Biochemist: The target is a DUF3024 domain-containing protein from Actinomycetota: MPVPPERLKERIAYIVNHHGTQHRPRLEEVTITWRGSFGYLIAWDGFLPGMNEQIKLCRIEYLGDDEEWGFAIYDPATETYVPSQLTTGRDTGHPTEAFDTAAIIHLADYTA

The starting antibody Fv, numbered sequentially along each chain, is: VH: QVQLVQSGAEVKKPGASVKVSCKAFGYTFTRRNMHWVRQAPGQGLEWVGWINPYDGGTNYAQKFQGRVTMTRDTSISTAYMELSRLRSDDTAVYYCARTDGPSPTLRIWGQGTMVTVSS VL: DIQMTQSPSSVSASVGDRVTIACRASESVLYALNWYQQRPGKAPQLLIYAISFKQSGVPSRFSGSGSGTDFTLTINSLQPEDFATYYCQQFLSKRWTFGGGTKLEIK

Predicted starting complex, target first:
């Protein structure tokens, strides 16, 4: 399967972090860990000084299209990523839509 | 080892107020919102509201606006719910409950506090 | 506030039956919908979150489905321990709401 180019990885990581911290300003950062075609979105809790908590959100999959990525939500009960629909009702979308979908589930306490 | 321990049962007359406490153990009290849910005898669950223990911010169900006040004392890791102008239909078990980590689910519940309102 | 309506309010069923419980929201809650199980005398316990994701330890006979405003909890091959009251709950808004509950009784 296609692997996202390094320039695309950098751009997507910047866009997702900017989007995530704008919409959830109590987060310190949103990062992406890349593995092959997959990107793993993680939010970092800056709520308490000196106490950062990693919050696993979702997995995106590069399909060869910069604008349409696969989506799987993190399930903490099984510690797996489960293919799921975005809030749009579609199975694919932009990484910012993936963040928004996962934030409903995993960042409910961070709605300001 | 995470635990929520609530204050004891209360009997009140109509028109009075009640203040229920919920002491948190085994986690950093200010990291998670605390919810209050009540259940009248033989009835369903009714969400009352939540408090953010870090800054004291609250949200209440519409039907409790103006009668409920949620507060906390971070020095003793304790949340409070006060309900005023009590009526007989406020008779219920009142639970505090906390979300569990990254999901918006109430997994950690206190033992419940029975509040009886009778004349 | 978003109103959550459950149906039926109670159902009688036998061990081995398939039971379906419905939950309807007054406006779309997207997939911000949980299911709780409450046994008599106990605090509620999370069963399913975000429509269909099972909590750890929940048997495979439980499933959740639906979208938007209409949601279903299904129990296949009912077991004796499944006789309890079930609640749906939305978390889309800051003001959470529970459904009225569905009591599942042994026939």
């Amino acid at each position: 399967m296609p692997v996202p180019p390094e320039r695309l990885k950098e751009r997507i990581a910047y866009i997702v972090n900017h989007h995530g911290t704008q919409h959830r300003p109590r987060l310190e950062e949103v990062t992406i860990t890349w593995r092959g075609s997959f990107g793993y979105l993680i939010a970092w809790d800056g709520f308490l000084p000196g106490m950062n908590e990693q919050i696993k959100l979702c997995r995106i999959e590069y399909l060869g299209d910069d604008e349409e990525w696969g989506f799987a939500i993190y399930d903490p009960a099984t510690e797996t990523y489960v293919p799921s629909q975005l809030t749009t009702g579609r199975d694919t979308g932009h990484p910012t839509e993936a963040f928004d979908t996962a934030a409903i589930i995993h960042l409910a306490d961070y709605t300001a | 080892q995470v635990q929520l321990v609530q204050s004891g049962a209360e009997v009140k007359k109509p028109g009075a107020s009640v203040k229920v406490s919920c002491k948190a153990f085994g986690y950093t009290f200010t990291r998670r919102n605390m919810h209050w849910v009540r259940q009248a005898p033989g009835q369903g669950l009714e969400w009352v509201g939540w408090i953010n223990p870090y800054d004291g911010g609250t949200n209440y169900a519409q039907k409790f606006q103006g009668r409920v006040t949620m507060t906390r004392d971070t020095s003793i890791s304790t949340a409070y719910m006060e309900l005023s102008r009590l009526r007989s239909d406020d008779t219920a078990v009142y639970y505090c409950a906390r979300t569990d980590g990254p999901s918006p689910t109430l997994r950690i519940w206190g033992q419940g506090t029975m509040v009886t309102v009778s004349s | 506030d978003i109103q959550m309506t459950q149906s039926p309010s109670s159902v009688s069923a036998s061990v081995g039956d398939r039971v379906t419980i419905a939950c309807r929201a007054s406006e779309s809650v997207l997939y911000a919908l949980n299911w709780y199980q409450q046994r008599p005398g106990k605090a509620p316990q999370l069963l399913i979150y975000a429509i269909s994701f099972k909590q750890s330890g929940v048997p495979s006979r439980f499933s959740g489905s639906g979208s938007g405003t209409d949601f279903t909890l299904t129990i296949n091959s009912l077991q004796p321990e499944d006789f309890a009251t079930y609640y749906c709950q939305q978390f889309l808004s800051k003001r959470w709401t529970f459904g009225g509950g569905t009591k599942l009784e042994i026939k």

Structural biologist: Every effect on binding here is judged from computed models of the complex, so neither structures nor outcomes are measured.

Biochemist: The first trial pairs H:P104Y in the heavy chain with L:A50W in the light chain. What happens?

Structural biologist: The pair is predicted to weaken binding. Originally, H:P104 rests against the target's I105 and A108 (target residues take no prefix), and L:A50 also meets I105. The variant cannot be placed reliably, so crowding by the larger rings is only an inference. The starting design remains the incumbent.

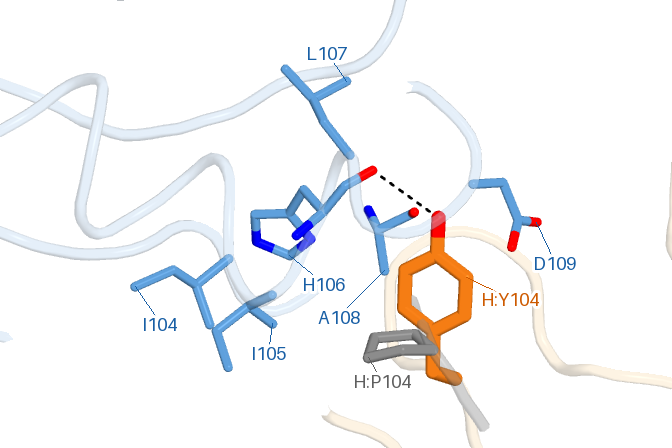
H:P104Y near target I105, A108 and D109, with the old side chain gray, the new one orange and target residues blue. Dashes in these pictures mark polar contacts in a single prediction; the description keeps to bonds found in a majority of the models.

Biochemist: What about L:Y31H with L:F53M?

Structural biologist: That scores below the incumbent. L:Y31 lies against T101 and I105, while L:F53 covers I73 and V82. Replacing these broad rings may cost hydrophobic packing, but there is no dependable model of the new contacts, and neither substitution is isolated.

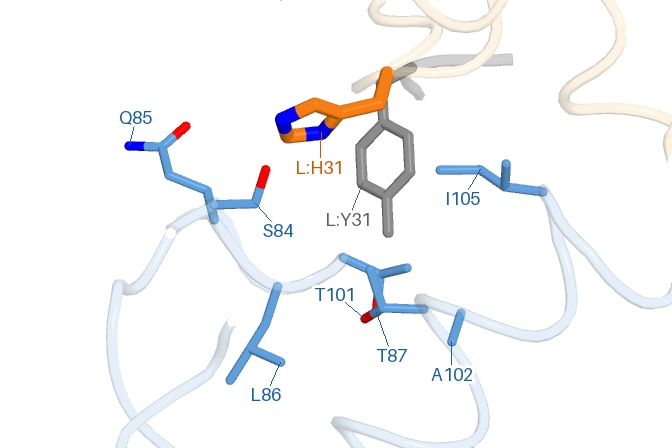
L:Y31H with target Q85, T101 and I105.

Biochemist: How do H:N52T and H:T99S fare?

Structural biologist: They give a predicted gain, and both enter the incumbent. H:N52 only grazes R26 and F47, and threonine makes no lasting contact. H:S99 keeps the hydrogen bond to D109 with a smaller hydroxyl side chain. Elsewhere, L:L30 picks up I104 and L:Y31 picks up I73, while H:T28 leaves L48 and H:P104 leaves I105. The benefit may come from this resettling, but I cannot assign it to either substitution.

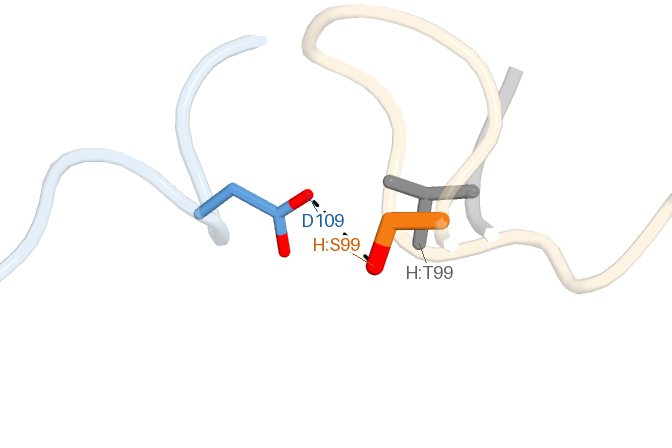
H:T99S beside target D109.

Biochemist: And H:N33Q, in CDR-H1?

Structural biologist: It brings a large predicted loss. H:N33 sits against D109, and with glutamine the complex has no trustworthy arrangement. The amide is retained but reaches one methylene farther, which suggests that this position depends on precise geometry.

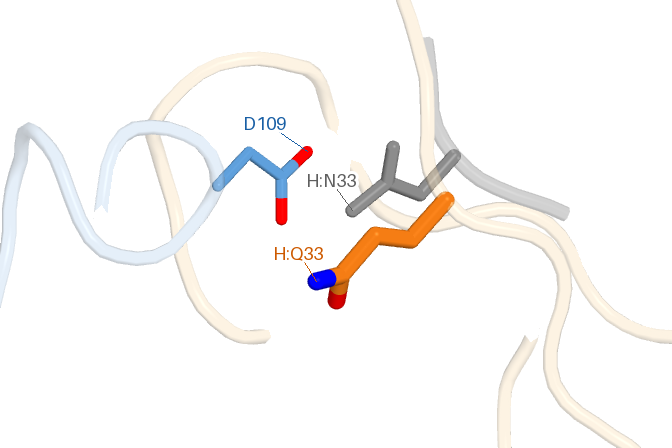
H:N33Q beside target D109.

Biochemist: What comes of H:G101R with L:Y31L?

Structural biologist: This pair is predicted to strengthen binding and is carried forward. In CDR-H3, H:G101 hardly reaches D109, whereas arginine forms a salt bridge with E53, lies against I55 and hydrogen-bonds to Y110. L:L31 keeps the nonpolar contact with I105, giving up tyrosine's contacts with I73, Q85 and T101, including a hydrogen bond to the Q85 backbone. H:P102 also shifts from I55 and Y110 to P76. Arginine suits the acidic E53, but either substitution could supply the gain.

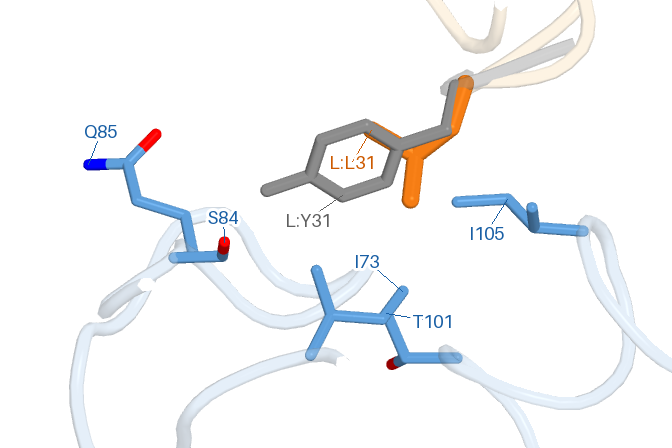
L:Y31L with target I73, Q85, T101 and I105.

Biochemist: How does H:R32K with L:K94E compare?

Structural biologist: It scores below the incumbent. H:K32 loses the salt bridge to E53 despite staying positive, so arginine's reach or its broad guanidinium group may matter. Position L:94 only brushes the target near T111 before and after, though its charge reversal could contribute.

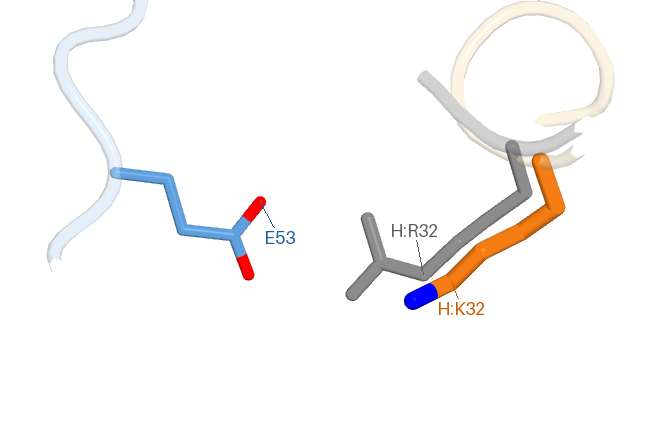
H:R32K beside target E53.

Biochemist: What does L:K54L do in CDR-L2?

Structural biologist: Predicted binding is essentially unchanged, and the incumbent stays. Lysine and leucine both merely skim A77, so there is probably little interaction to lose or gain.

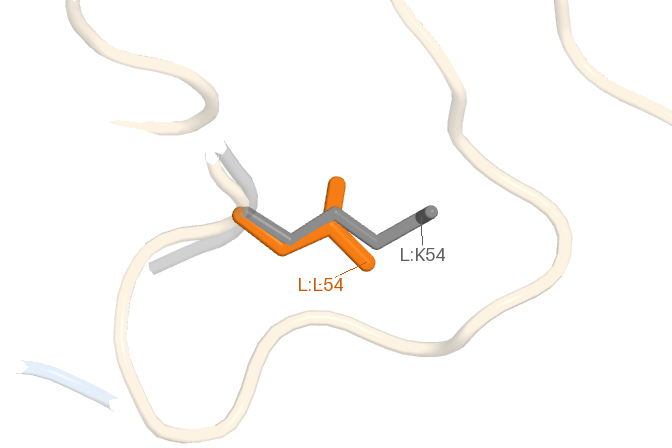
L:K54L, with no target residue near enough to be drawn.

Biochemist: And H:S99R?

Structural biologist: That is a predicted loss. Serine's hydrogen bond to D109 becomes a salt bridge, but the loop's other contacts change too. H:R101 leaves I55 and pairs with D45, while H:P102 meets I55 and H106. Accommodating the long side chain may cost more than the charge pairing returns.

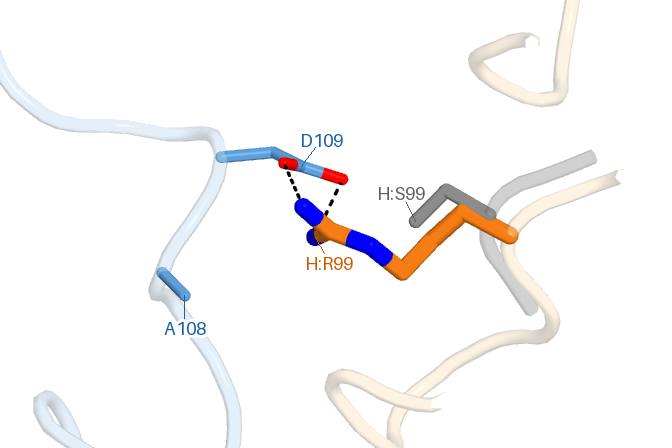
H:S99R with target A108 and D109.

Biochemist: The next trial combines H:R101Y and L:L30V. What is the result?

Structural biologist: Binding is predicted to weaken. H:Y101 still lies against I55 but lacks arginine's salt bridge to E53 and hydrogen bond to Y110. L:V30 retains I104 and adds T87, and H:P102 gains H106. The lost polar contacts, the rigid ring or the shorter valine could each be responsible.

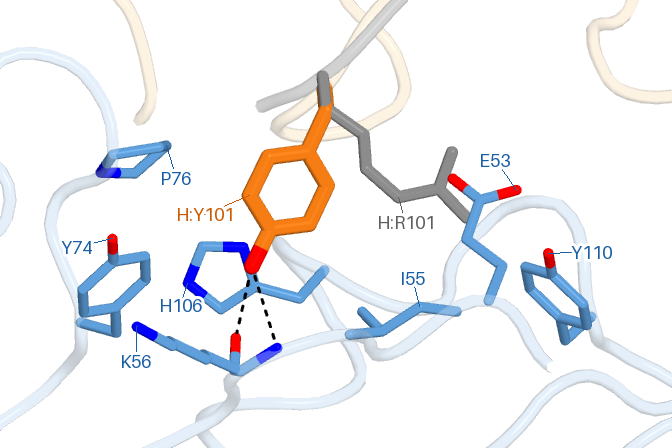
H:R101Y with target E53, I55 and Y110.

Biochemist: What happens with H:R32E?

Structural biologist: It scores below the incumbent. The salt bridge to E53 disappears, and glutamate, which shares that residue's charge, finds no stable partner. H:S99 also loses D109, and H:R101 loses I55 while gaining D45. Together with the lysine variant, this suggests a preference for arginine here.

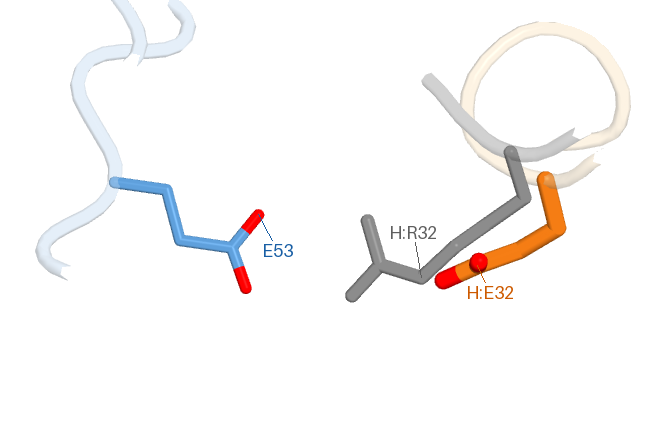
H:R32E beside target E53.

Biochemist: How about H:T52E with L:L31S?

Structural biologist: The result is a predicted loss. H:E52 turns a faint contact with R26 into a salt bridge, but L:S31 only grazes I104 and I105, where leucine sits firmly against I105. H:N33 also loses its hydrogen bond to D109, although H:R31 and H:R101 gain contacts. The lost packing and hydrogen bond may outweigh these additions, but the two substitutions cannot be separated.

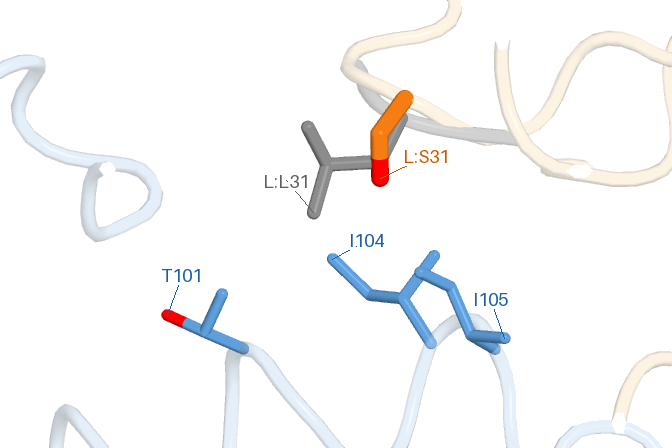
L:L31S with target T101, I104 and I105.

Biochemist: What does the framework substitution L:Y49R do?

Structural biologist: It is predicted to weaken binding greatly. Tyrosine hydrogen-bonds to D75, while arginine forms a salt bridge there and touches P76. In the heavy chain, H:R101 and H:P102 add contacts, but the bond from H:N33 to D109 is lost again. The contacts alone do not explain so large a drop. Perhaps the rigid ring provides a fit that flexible arginine cannot.

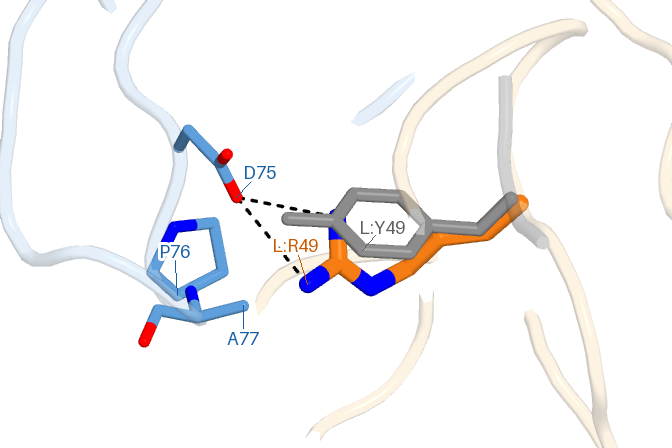
L:Y49R with target D75, P76 and A77.

Biochemist: And H:P102R, in CDR-H3?

Structural biologist: That scores below the incumbent. Arginine keeps the contact with P76 and adds a backbone hydrogen bond to H106, but neighbouring H:R101 comes off I55. Proline may help by restricting the loop's shape.

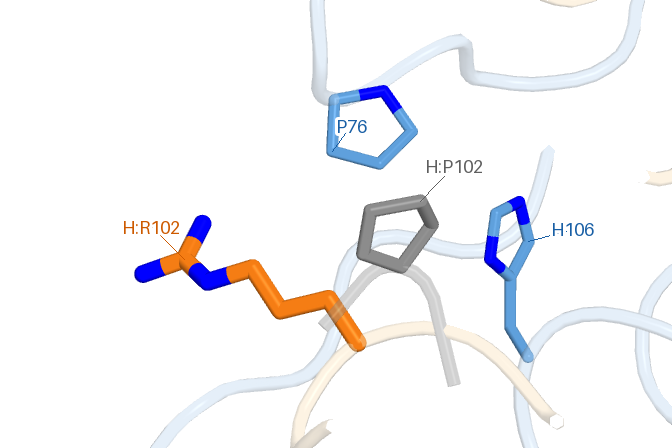
H:P102R with target P76 and H106.

Biochemist: What is the effect of H:N33D?

Structural biologist: It causes a large predicted loss. Asparagine hydrogen-bonds to D109, whereas aspartate puts a negative charge beside that carboxylate. The sizes are nearly equal, so repulsion and the missing donor are the likely causes. With the glutamine result, this points to a short, neutral amide.

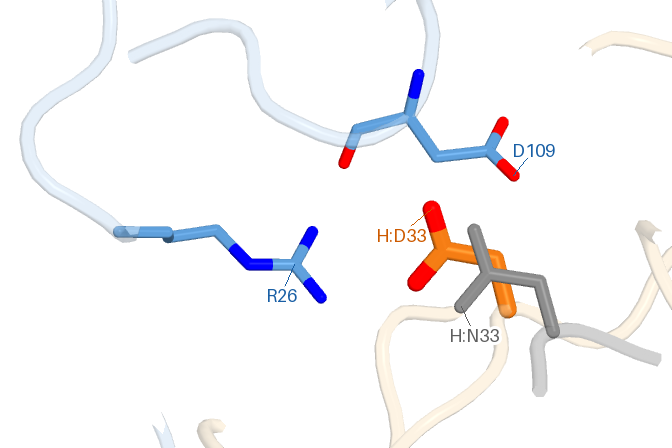
H:N33D with target R26 and D109.

Biochemist: How do H:S103F and L:L31S do together?

Structural biologist: They score far below the incumbent. H:S103 lightly touches I105, H106, A108 and D109, and L:L31 rests on I105. The variant's placement is too uncertain to read new contacts. Phenylalanine may crowd that stretch while serine removes hydrophobic contact, but their shares are unknown.

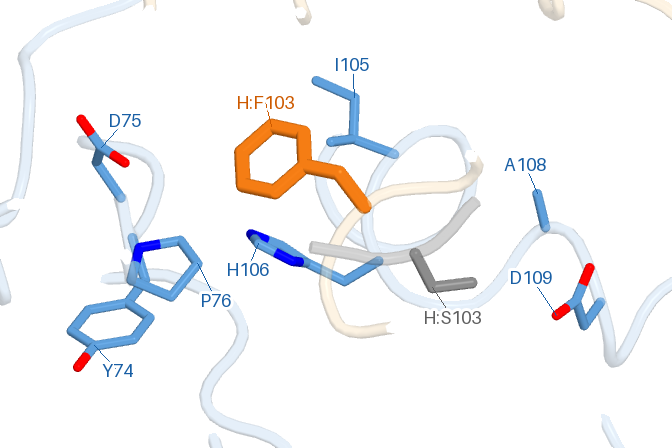
H:S103F with target I105, H106, A108 and D109.

Biochemist: What about H:P104G?

Structural biologist: It is predicted to strengthen binding and joins the incumbent. Proline lies against A108, while glycine only brushes I105 and A108. The new contacts come from its neighbours: H:P102 reaches I105, and H:S103 hydrogen-bonds to the backbone of H106 and L107. I infer that glycine's small size and flexibility let the loop settle against the end of this helix.

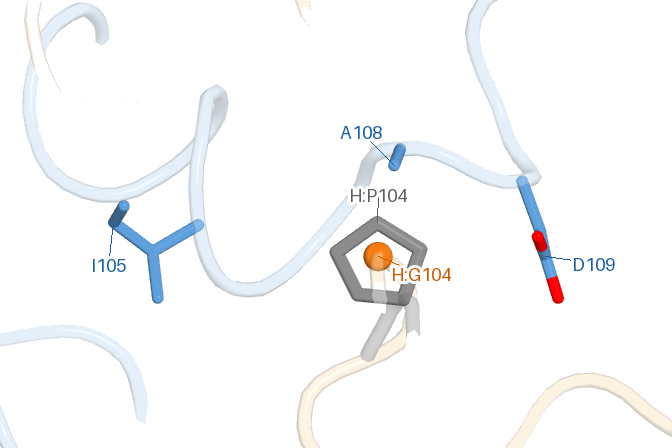
H:P104G with target I105, A108 and D109.

Biochemist: What follows from L:F53L with L:Q55I?

Structural biologist: A large predicted loss follows. L:F53 spans I73, D75 and V82, but leucine scarcely reaches I73. L:I55 loses glutamine's faint contact with A77. L:Y49 also comes away from P76 and A77, and H:P102 from I105, though H:S103 gains packing against H106. Losing the aromatic surface is a plausible cause, but it is not tested alone.

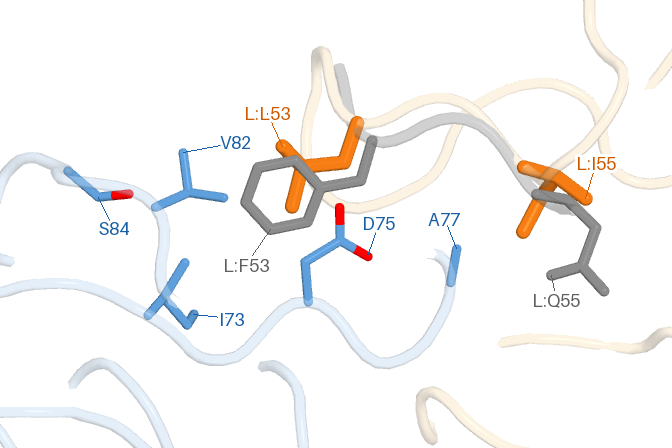
L:F53L and L:Q55I with target I73, D75, A77 and V82.

Biochemist: And H:R101S?

Structural biologist: It scores about level with the incumbent, which is kept. Serine gives up the E53 salt bridge and I55 packing and just skims P76. Meanwhile, H:N33 and H:S103 gain hydrogen bonds with D109 and H:P102 meets H106, although H:S103 loses its bond to L107. These shifts may compensate, so arginine appears dispensable in this version of the loop.

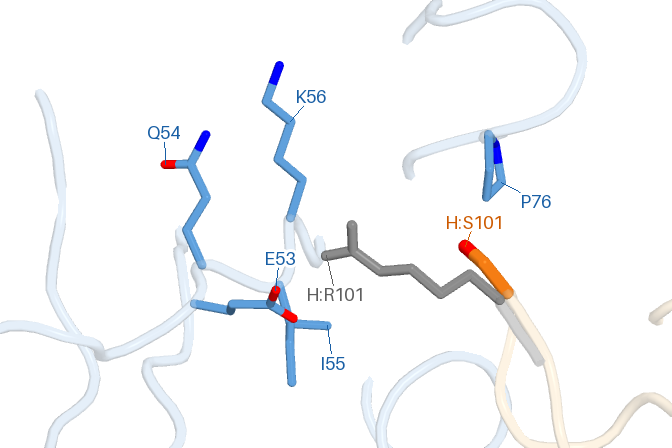
H:R101S with target E53, I55 and P76.

Biochemist: Which design ranks highest overall?

Structural biologist: The one carrying H:N52T, H:T99S, H:G101R, H:P104G and L:Y31L. It scores far above the start, and its interface is predicted with confidence. Its sequence is: VH: QVQLVQSGAEVKKPGASVKVSCKAFGYTFTRRNMHWVRQAPGQGLEWVGWITPYDGGTNYAQKFQGRVTMTRDTSISTAYMELSRLRSDDTAVYYCARSDRPSGTLRIWGQGTMVTVSS VL: DIQMTQSPSSVSASVGDRVTIACRASESVLLALNWYQQRPGKAPQLLIYAISFKQSGVPSRFSGSGSGTDFTLTINSLQPEDFATYYCQQFLSKRWTFGGGTKLEIK

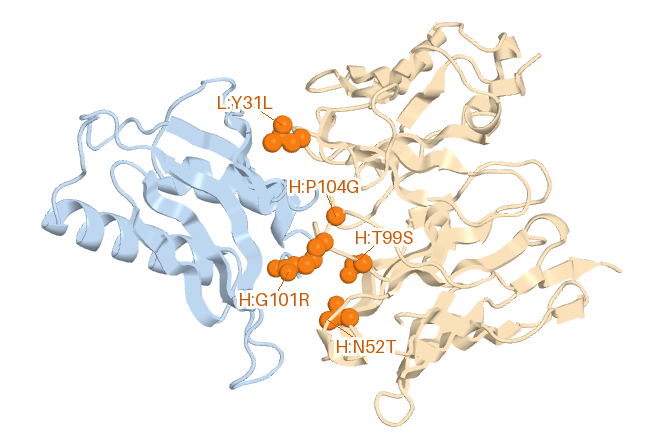
The whole final complex, with the target pale blue, the binder pale orange and side chains that differ from the start as orange spheres.

Biochemist: What does this target want from a binder?

Structural biologist: The predictions favor different partners for its different acidic sites. Around E53 they favor arginine at H:32, alongside H:R31, which also pairs with D45. H:R101 joins them at E53, though serine does about as well there. At D109 they favor short, neutral hydrogen bonders, H:N33 and H:S99, with H:W50 packed alongside. At D75 they favor the tyrosine at L:49.

The target's helix at I104 and I105, with nearby A108, takes nonpolar side chains in the models: L:L30, L:L31, L:A50 and L:F91. The aromatic L:F53 covers I73 and V82. In CDR-H3, the favored combination is proline at H:102, a serine at H:103 that bonds to the target's backbone, and glycine at H:104.

The predictions argue against acidic residues at H:32 or H:33, a longer amide at H:33, and arginine at H:99, H:102 or L:49, even where it adds a salt bridge. Less certainly, since the evidence comes from paired substitutions, they also disfavor bulky rings at H:103, H:104 or L:50, serine or histidine at L:31, and loss of the ring at L:53.